The target is DNA-binding protein HU from Alphaproteobacteria: MNNSDLAETIGGTADLSKADARKIVDAIFNAIADAAASGEEISLNGFGKFKVKDSPEREGRNPATGEAMTIKASKKLTFTPAKAIKDKLNG

The starting minibinder is: SFKRYLRELKEIHVQDFRALREMKREAGAGDPEFRRLRRSQLYFVRAFIERMKQAAEELEDEEAKEDLREFVEELEELRREARRELRIQ

The predicted pose of the binder on its target:
């Protein structure tokens, strides 16, 4: 399922055109992306929480050459499902 | 209907606001974890409101546009109330 499929599904049940439904879908996911890019936690009751995990820059060593190398800092977006979702998964 | 979808979406936000209000009641307004979580919530709700405002200007369906604007105003009111609670000692 992609964004287009989701917009079609919502448009059908909400009596919206696919185009208008897509604008709503995009607005929701872009709001999540904006908050995540700022490092903020996103909580969606009944669904789960999105969190940003920081992996700081660190020093390592190339195992093939023995040369020092810098491992770049990075950010990852993680998701923890709500209990209701976990219960659905485990029946 | 679109109005029903908006009501359900608003309820998600309402429940998140209520959960932190309960945390404030139990831990106190000055509790660092409460304050951190409320700031994150307010940031997300602000971003959400801004994206929904932009979407409202782009919608073709006039009734849907009006419904979305009303939804945004309701969220703005919830956000304002929660922001005032954060400023109270």
């Amino acid at each position: 399922m992609n964004n287009s499929d989701l917009a079609e599904t919502i448009g059908g049940t909400a009596d919206l055109s696919k185009a208008d439904a897509r604008k709503i879908v995009d607005a929701i996911f872009n709001a999540i992306a904006d908050a995540a890019a700022s490092g903020e936690e996103i909580s969606l009751n009944g669904f789960g929480k999105f969190k940003v995990k920081d992996s700081p820059e660190r020093e390592g060593r190339n195992p093939a050459t023995g040369e020092a190398m810098t491992i770049k800092a990075s950010k990852k977006l993680t998701f923890t499902p709500a209990k209701a979702i976990k219960d659905k998964l485990n029946g | 209907s679109f109005k029903r979808y908006l009501r359900e979406l608003k309820e998600i936000h309402v429940q998140d606001f209520r959960a932190l209000r309960e945390m404030k009641r139990e831990a106190g307004a000055g509790d660092p974890e409460f304050r951190r979580l409320r700031r994150s919530q307010l940031y997300f709700v602000r971003a959400f409101i801004e994206r929904m405002k932009q979407a409202a200007e782009e919608l073709e369906d006039e009734e849907a546009k009006e419904d979305l604007r009303e939804f945004v105003e309701e969220l703005e009111e919830l956000r304002r109330e929660a922001r005032r609670e954060l400023r109270i000692q």

All structures and binding effects described here come from computation rather than measurement.

The first mutant, I12L+S40V, ranks worse than the starting design. In the binder's first helix, Ile12 lies against target Leu44 and Asn45, whereas leucine reaches only Asn45. In its second helix, Val40 touches target Glu40 and Glu41 but lacks the hydroxyl with which serine hydrogen-bonds to Glu40. Binder Ser1 and Tyr43 also lose hydrogen bonds. Either edit could be responsible.

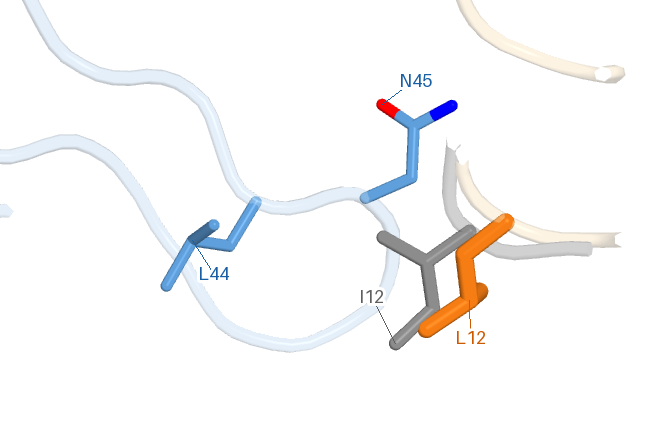
I12L beside target Leu44 and Asn45, with the old side chain gray, the new one orange and target residues blue. Each close-up shows one of several predicted models, with close polar atoms joined by dashes; only those that persist from model to model count as bonds in the text.

E58D+L59N scores far below the starting design. Binder Glu58 rests against target Lys23 and makes a backbone hydrogen bond to it, while Leu59, in the following loop, covers target Asp20, Lys23 and Ile24. The mutant cannot be placed reliably on HU. Putting a polar amide against Ile24 is a plausible cause, although shortening Glu58 may also matter.

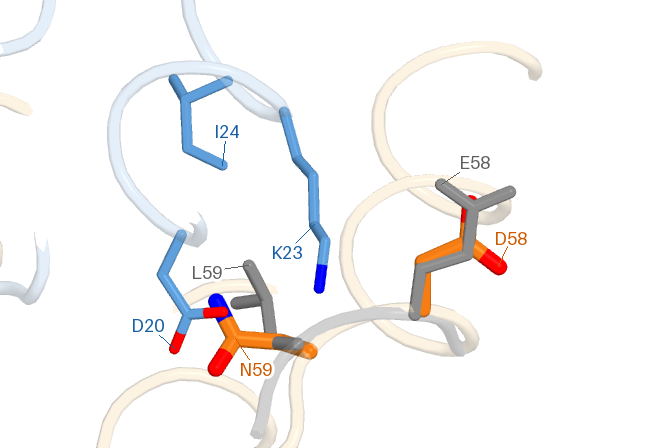
E58D+L59N laid onto the earlier design's pose, with target Asp20, Lys23 and Ile24.

E60Q ranks level with the starting design. This binder loop residue hydrogen-bonds to target Asp20 through its backbone before and after the edit, which probably explains why removing the charge matters little.

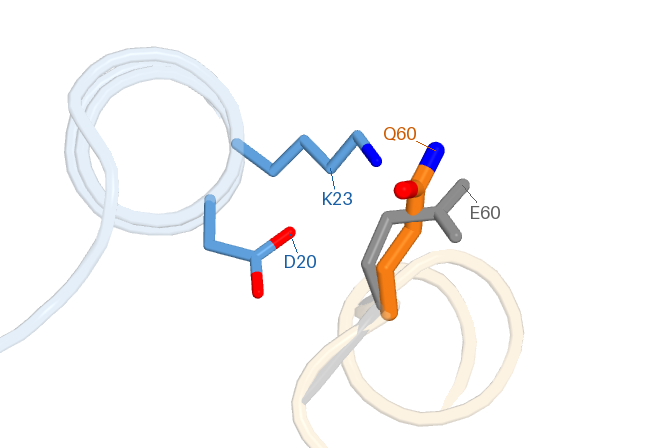
E60Q near target Asp20 and Lys23.

F2Y+R36Q is a predicted loss. Binder Tyr2 keeps the phenylalanine's backbone hydrogen bond with target Ala14 and its contacts with Leu16 and Ile24. In the second helix, however, the salt bridge from binder Arg36 to target Glu41 disappears, and glutamine only grazes target Glu40. The missing charge pair is the likelier cause, though the edits are not tested separately.

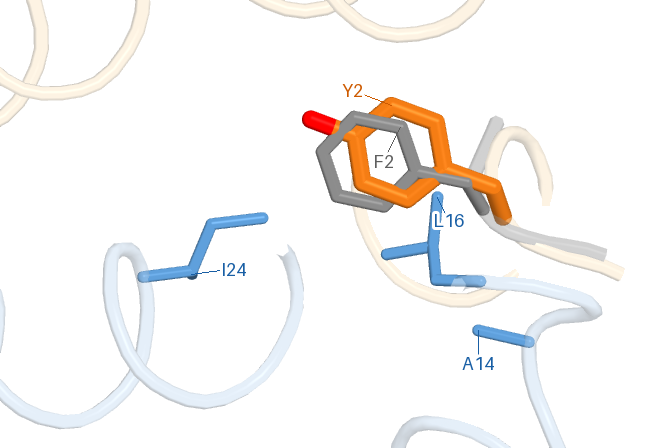
F2Y with target Ala14, Leu16 and Ile24.

E60R+D61G leaves the ranking essentially unchanged. Both binder loop positions retain their backbone hydrogen bonds to target Asp20, even though Arg60 brings a positive charge close to target Lys23. The main chain appears to do the work here.

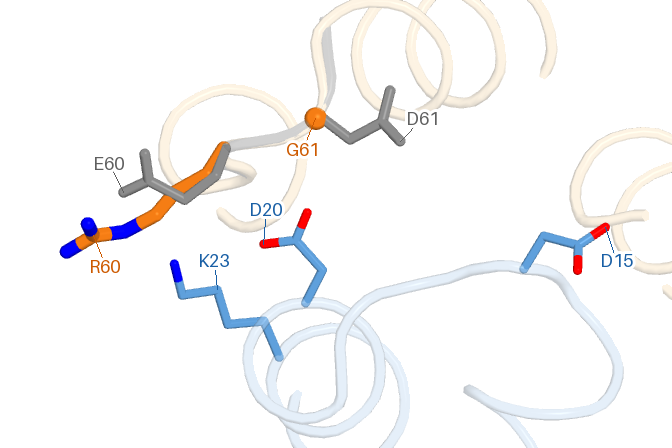
E60R+D61G with target Asp15, Asp20 and Lys23.

L9I scores about the same as the starting design. Binder Leu9, in the first helix, only brushes target Ile28, and isoleucine makes no lasting contact with HU. There seems to be little to lose.

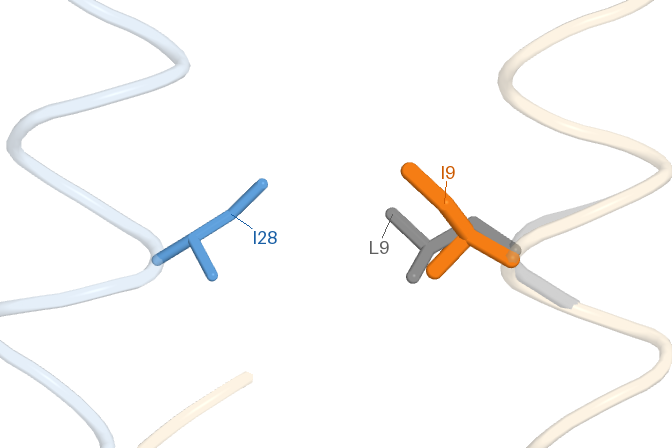
L9I near target Ile28.

Y5F+M52F comes out even, so the starting design remains the running best. Binder Tyr5 hydrogen-bonds to target Thr13 and touches Ala14, while phenylalanine settles against Ile10, Ala14 and Ile24. In the second helix, Phe52 covers target Ala27 and Ile28 as methionine does. Contacts elsewhere shift both ways: binder Glu60 gains a salt bridge with target Lys23, but binder Phe44 loses touch with target Ala31 and Ala35.

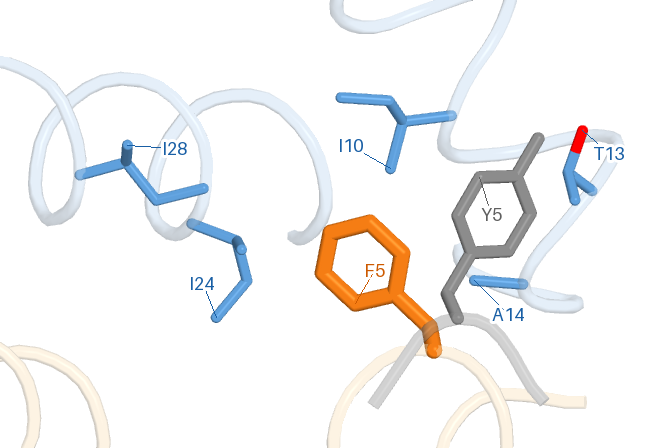
Y5F with target Ile10, Thr13, Ala14, Ile24 and Ile28.

Y5F alone ranks better and becomes the running best. The ring again exchanges its hydrogen bond to target Thr13 for contact with Ile10 and Ile24, suggesting that this nonpolar patch suits a ring without a hydroxyl. Binder Asp16 also gains contact with target Asn45. Comparison with the preceding mutant implies that M52F cancels the benefit, perhaps because its rigid ring disturbs the seating of the second helix.

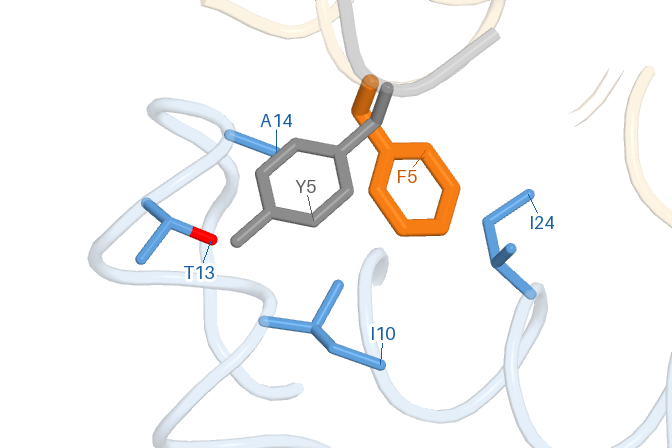
Y5F with target Ile10, Thr13, Ala14 and Ile24.

S1G+F5L ties with the new running best and is not kept. Gly1 lacks the backbone hydrogen bond that binder Ser1 makes with target Thr13. The smaller Leu5 keeps target Ala14 but no longer reaches Ile10 or Ile24. Although binder Phe2 gains contact with Ala14, the contacts do not fully explain why these losses cost so little.

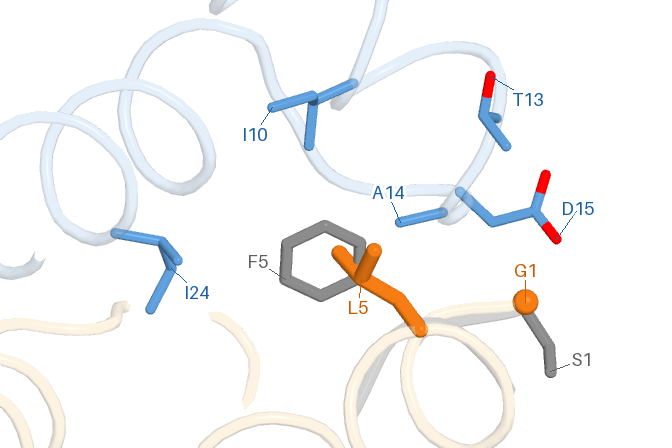
S1G+F5L with target Ile10, Thr13, Ala14, Asp15 and Ile24.

F44L+L68M is inferior by the score. Binder Phe44 extends from the second helix into a hydrophobic patch formed by target Ala31, Ile32, Ala35, Ile42 and Leu44. Leucine misses Ala31 and Ile32, while Met68, in the binder's third helix, makes fuller contact with target Ile24. Binder Asp16 also loses its hold on target Asn45. Underfilling the patch is a reasonable explanation, but L68M may contribute.

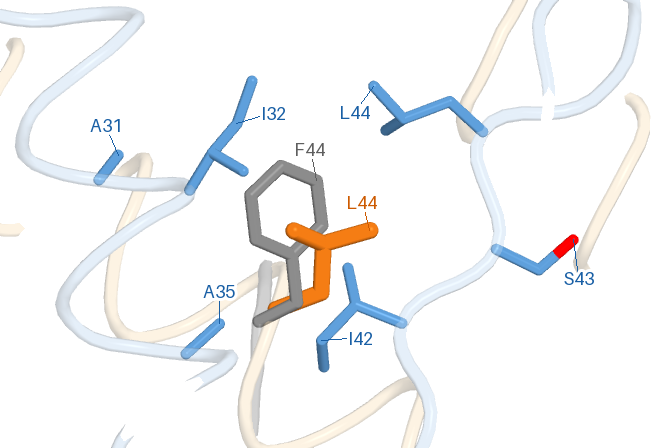
F44L with target Ala31, Ile32, Ala35, Ile42, Ser43 and Leu44.

L37Q+R51K makes no appreciable difference to the ranking. Both sites lie in the binder's second helix. Lys51 reproduces arginine's salt bridge with target Asp34 and its contacts with Ala27, Asn30 and Ala31, so either long, positive side chain seems to serve. Gln37 gives up only a glancing contact with target Glu41.

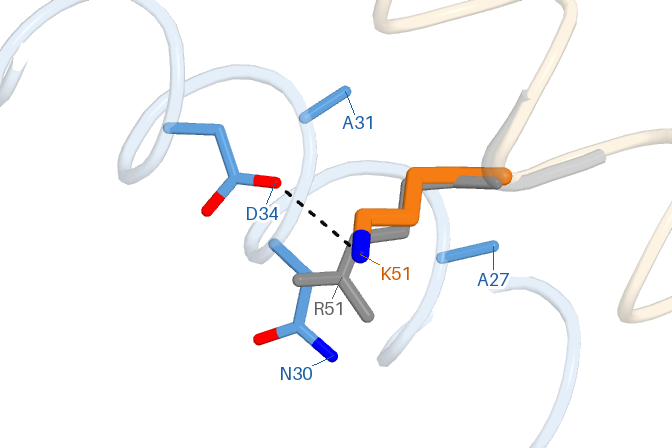
R51K with target Ala27, Asn30, Ala31 and Asp34.

Q15G+Y43K comes out ahead in the prediction, and both edits join Y5F in the running best. Binder Tyr43, in the second helix, lies across target Ala35, Ser38 and Glu40 and hydrogen-bonds to Ser38. Lysine keeps only Glu40 but forms a salt bridge with it. In the first helix, Gly15 loses most of glutamine's contact with target Asn45. Charge pairing plausibly explains the gain, although the glycine's share is unknown.

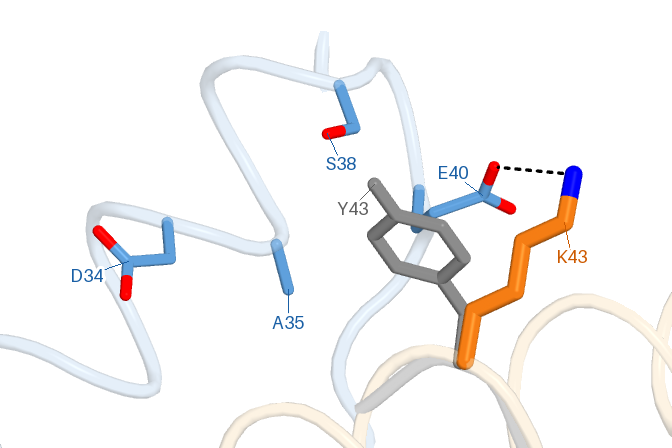
Y43K with target Asp34, Ala35, Ser38 and Glu40.

L9F+K43E brings a large predicted loss. Binder Phe9 touches target Ile28, as Leu9 does in the running best. Binder Glu43 stays against target Glu40, but two acids now stand in place of the salt bridge, and binder Asp16 loses a hydrogen bond to target Ser43. Repulsion would fit the earlier result with lysine, though the bulk of Phe9 could add to the cost.

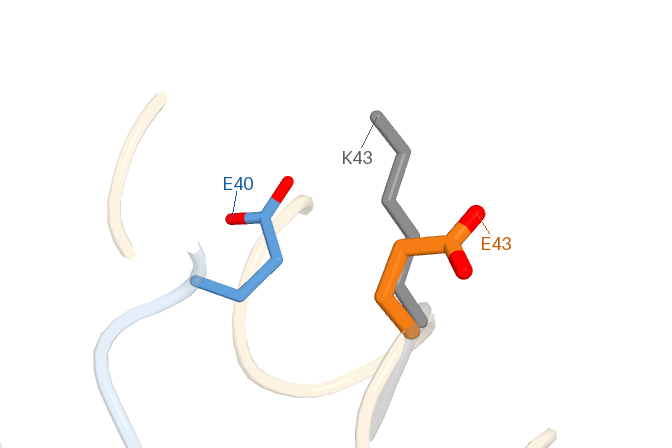
K43E beside target Glu40.

Q41H scores below the running best. Binder Gln41, in the second helix, has no persistent partner on HU, whereas histidine meets target Ser43. Elsewhere, binder Glu60 pairs with target Lys23, and binder Phe48 loses target Ile28. These mixed changes give no clear cause, and they show that an added contact need not help.

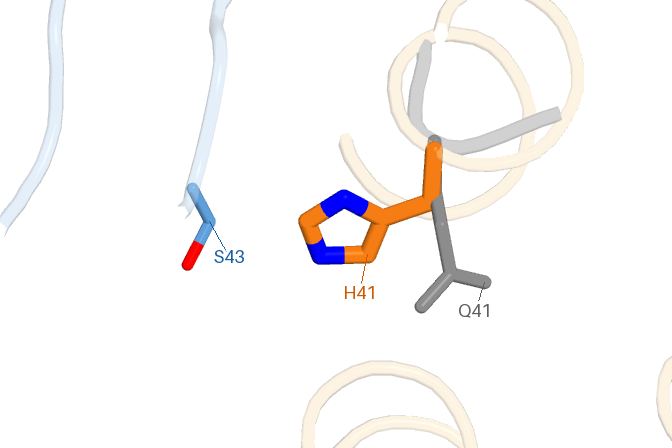
Q41H beside target Ser43.

D16Y+A64M ranks far worse. From the first helix, binder Asp16 lies along target Ser43, Leu44 and Asn45, hydrogen-bonding to Ser43 and the backbone of Asn45. Binder Ala64, in the third helix, just reaches target Leu16. The mutant yields no dependable bound arrangement. A bulky tyrosine may be unable to replace the carboxylate's hydrogen bonds, or methionine may crowd its surroundings.

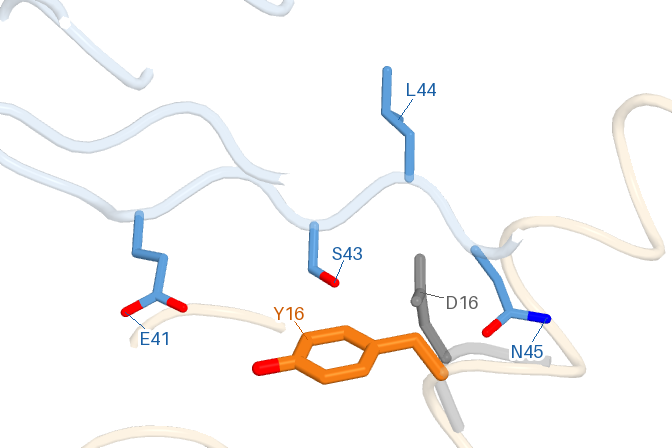
D16Y with target Glu41, Ser43, Leu44 and Asn45.

D16E+A47H is a predicted gain, and both edits are kept. Binder Glu16 retains a carboxylate and both hydrogen bonds, though it no longer touches target Leu44. In the second helix, Ala47 scarcely reaches HU, whereas histidine rests against target Asp34 and Ala35. Binder Phe48 loses target Ile28 here too, so that contact seems dispensable. The gain could come from histidine filling space, from glutamate's longer reach, or from both.

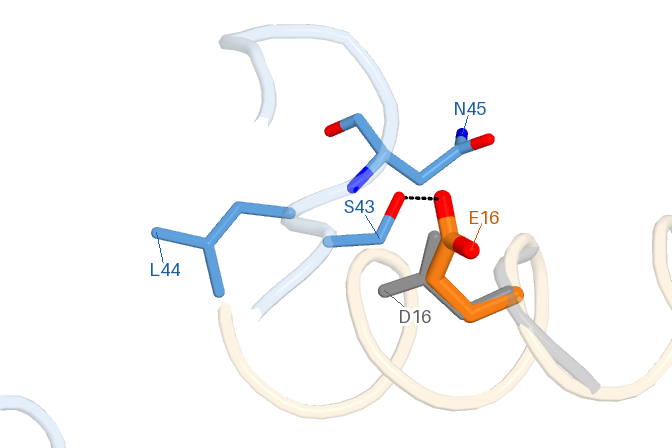
D16E with target Ser43, Leu44 and Asn45.

The overall best design carries Y5F+Q15G+D16E+Y43K+A47H, ranks far better than the start and has a confidently predicted interface. Its sequence is: SFKRFLRELKEIHVGEFRALREMKREAGAGDPEFRRLRRSQLKFVRHFIERMKQAAEELEDEEAKEDLREFVEELEELRREARRELRIQ

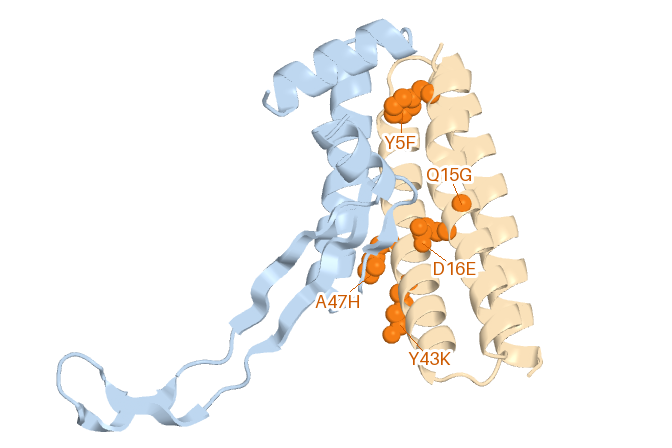
The whole final complex, with the target pale blue, the binder pale orange and side chains that differ from the start as orange spheres.

The predictions favor a binder that covers HU's nonpolar surface with hydrophobic side chains. Binder Phe2, Phe5 and Leu59 gather around target Ile24, binder Leu9 and Met52 meet target Ile28, and binder Phe44 spans the patch between the target's helix and strand. At binder position 5, phenylalanine is preferred to tyrosine, and leucine appears tolerable.

Around this core, they favor positive side chains at binder positions 36, 43 and 51, facing target Glu41, Glu40 and Asp34 respectively. They also favor a carboxylate at position 16 for target Ser43 and Asn45, and possibly histidine at 47. Binder positions 60 and 61 bond through their backbones and accept varied side chains.

The changes to avoid in the binder are an acid at 43, loss of the charge at 36, a smaller residue at 44, a polar one at 59, a bulky ring at 16 and histidine at 41. All but the last of these cautions are inferred from paired edits, so they are less certain.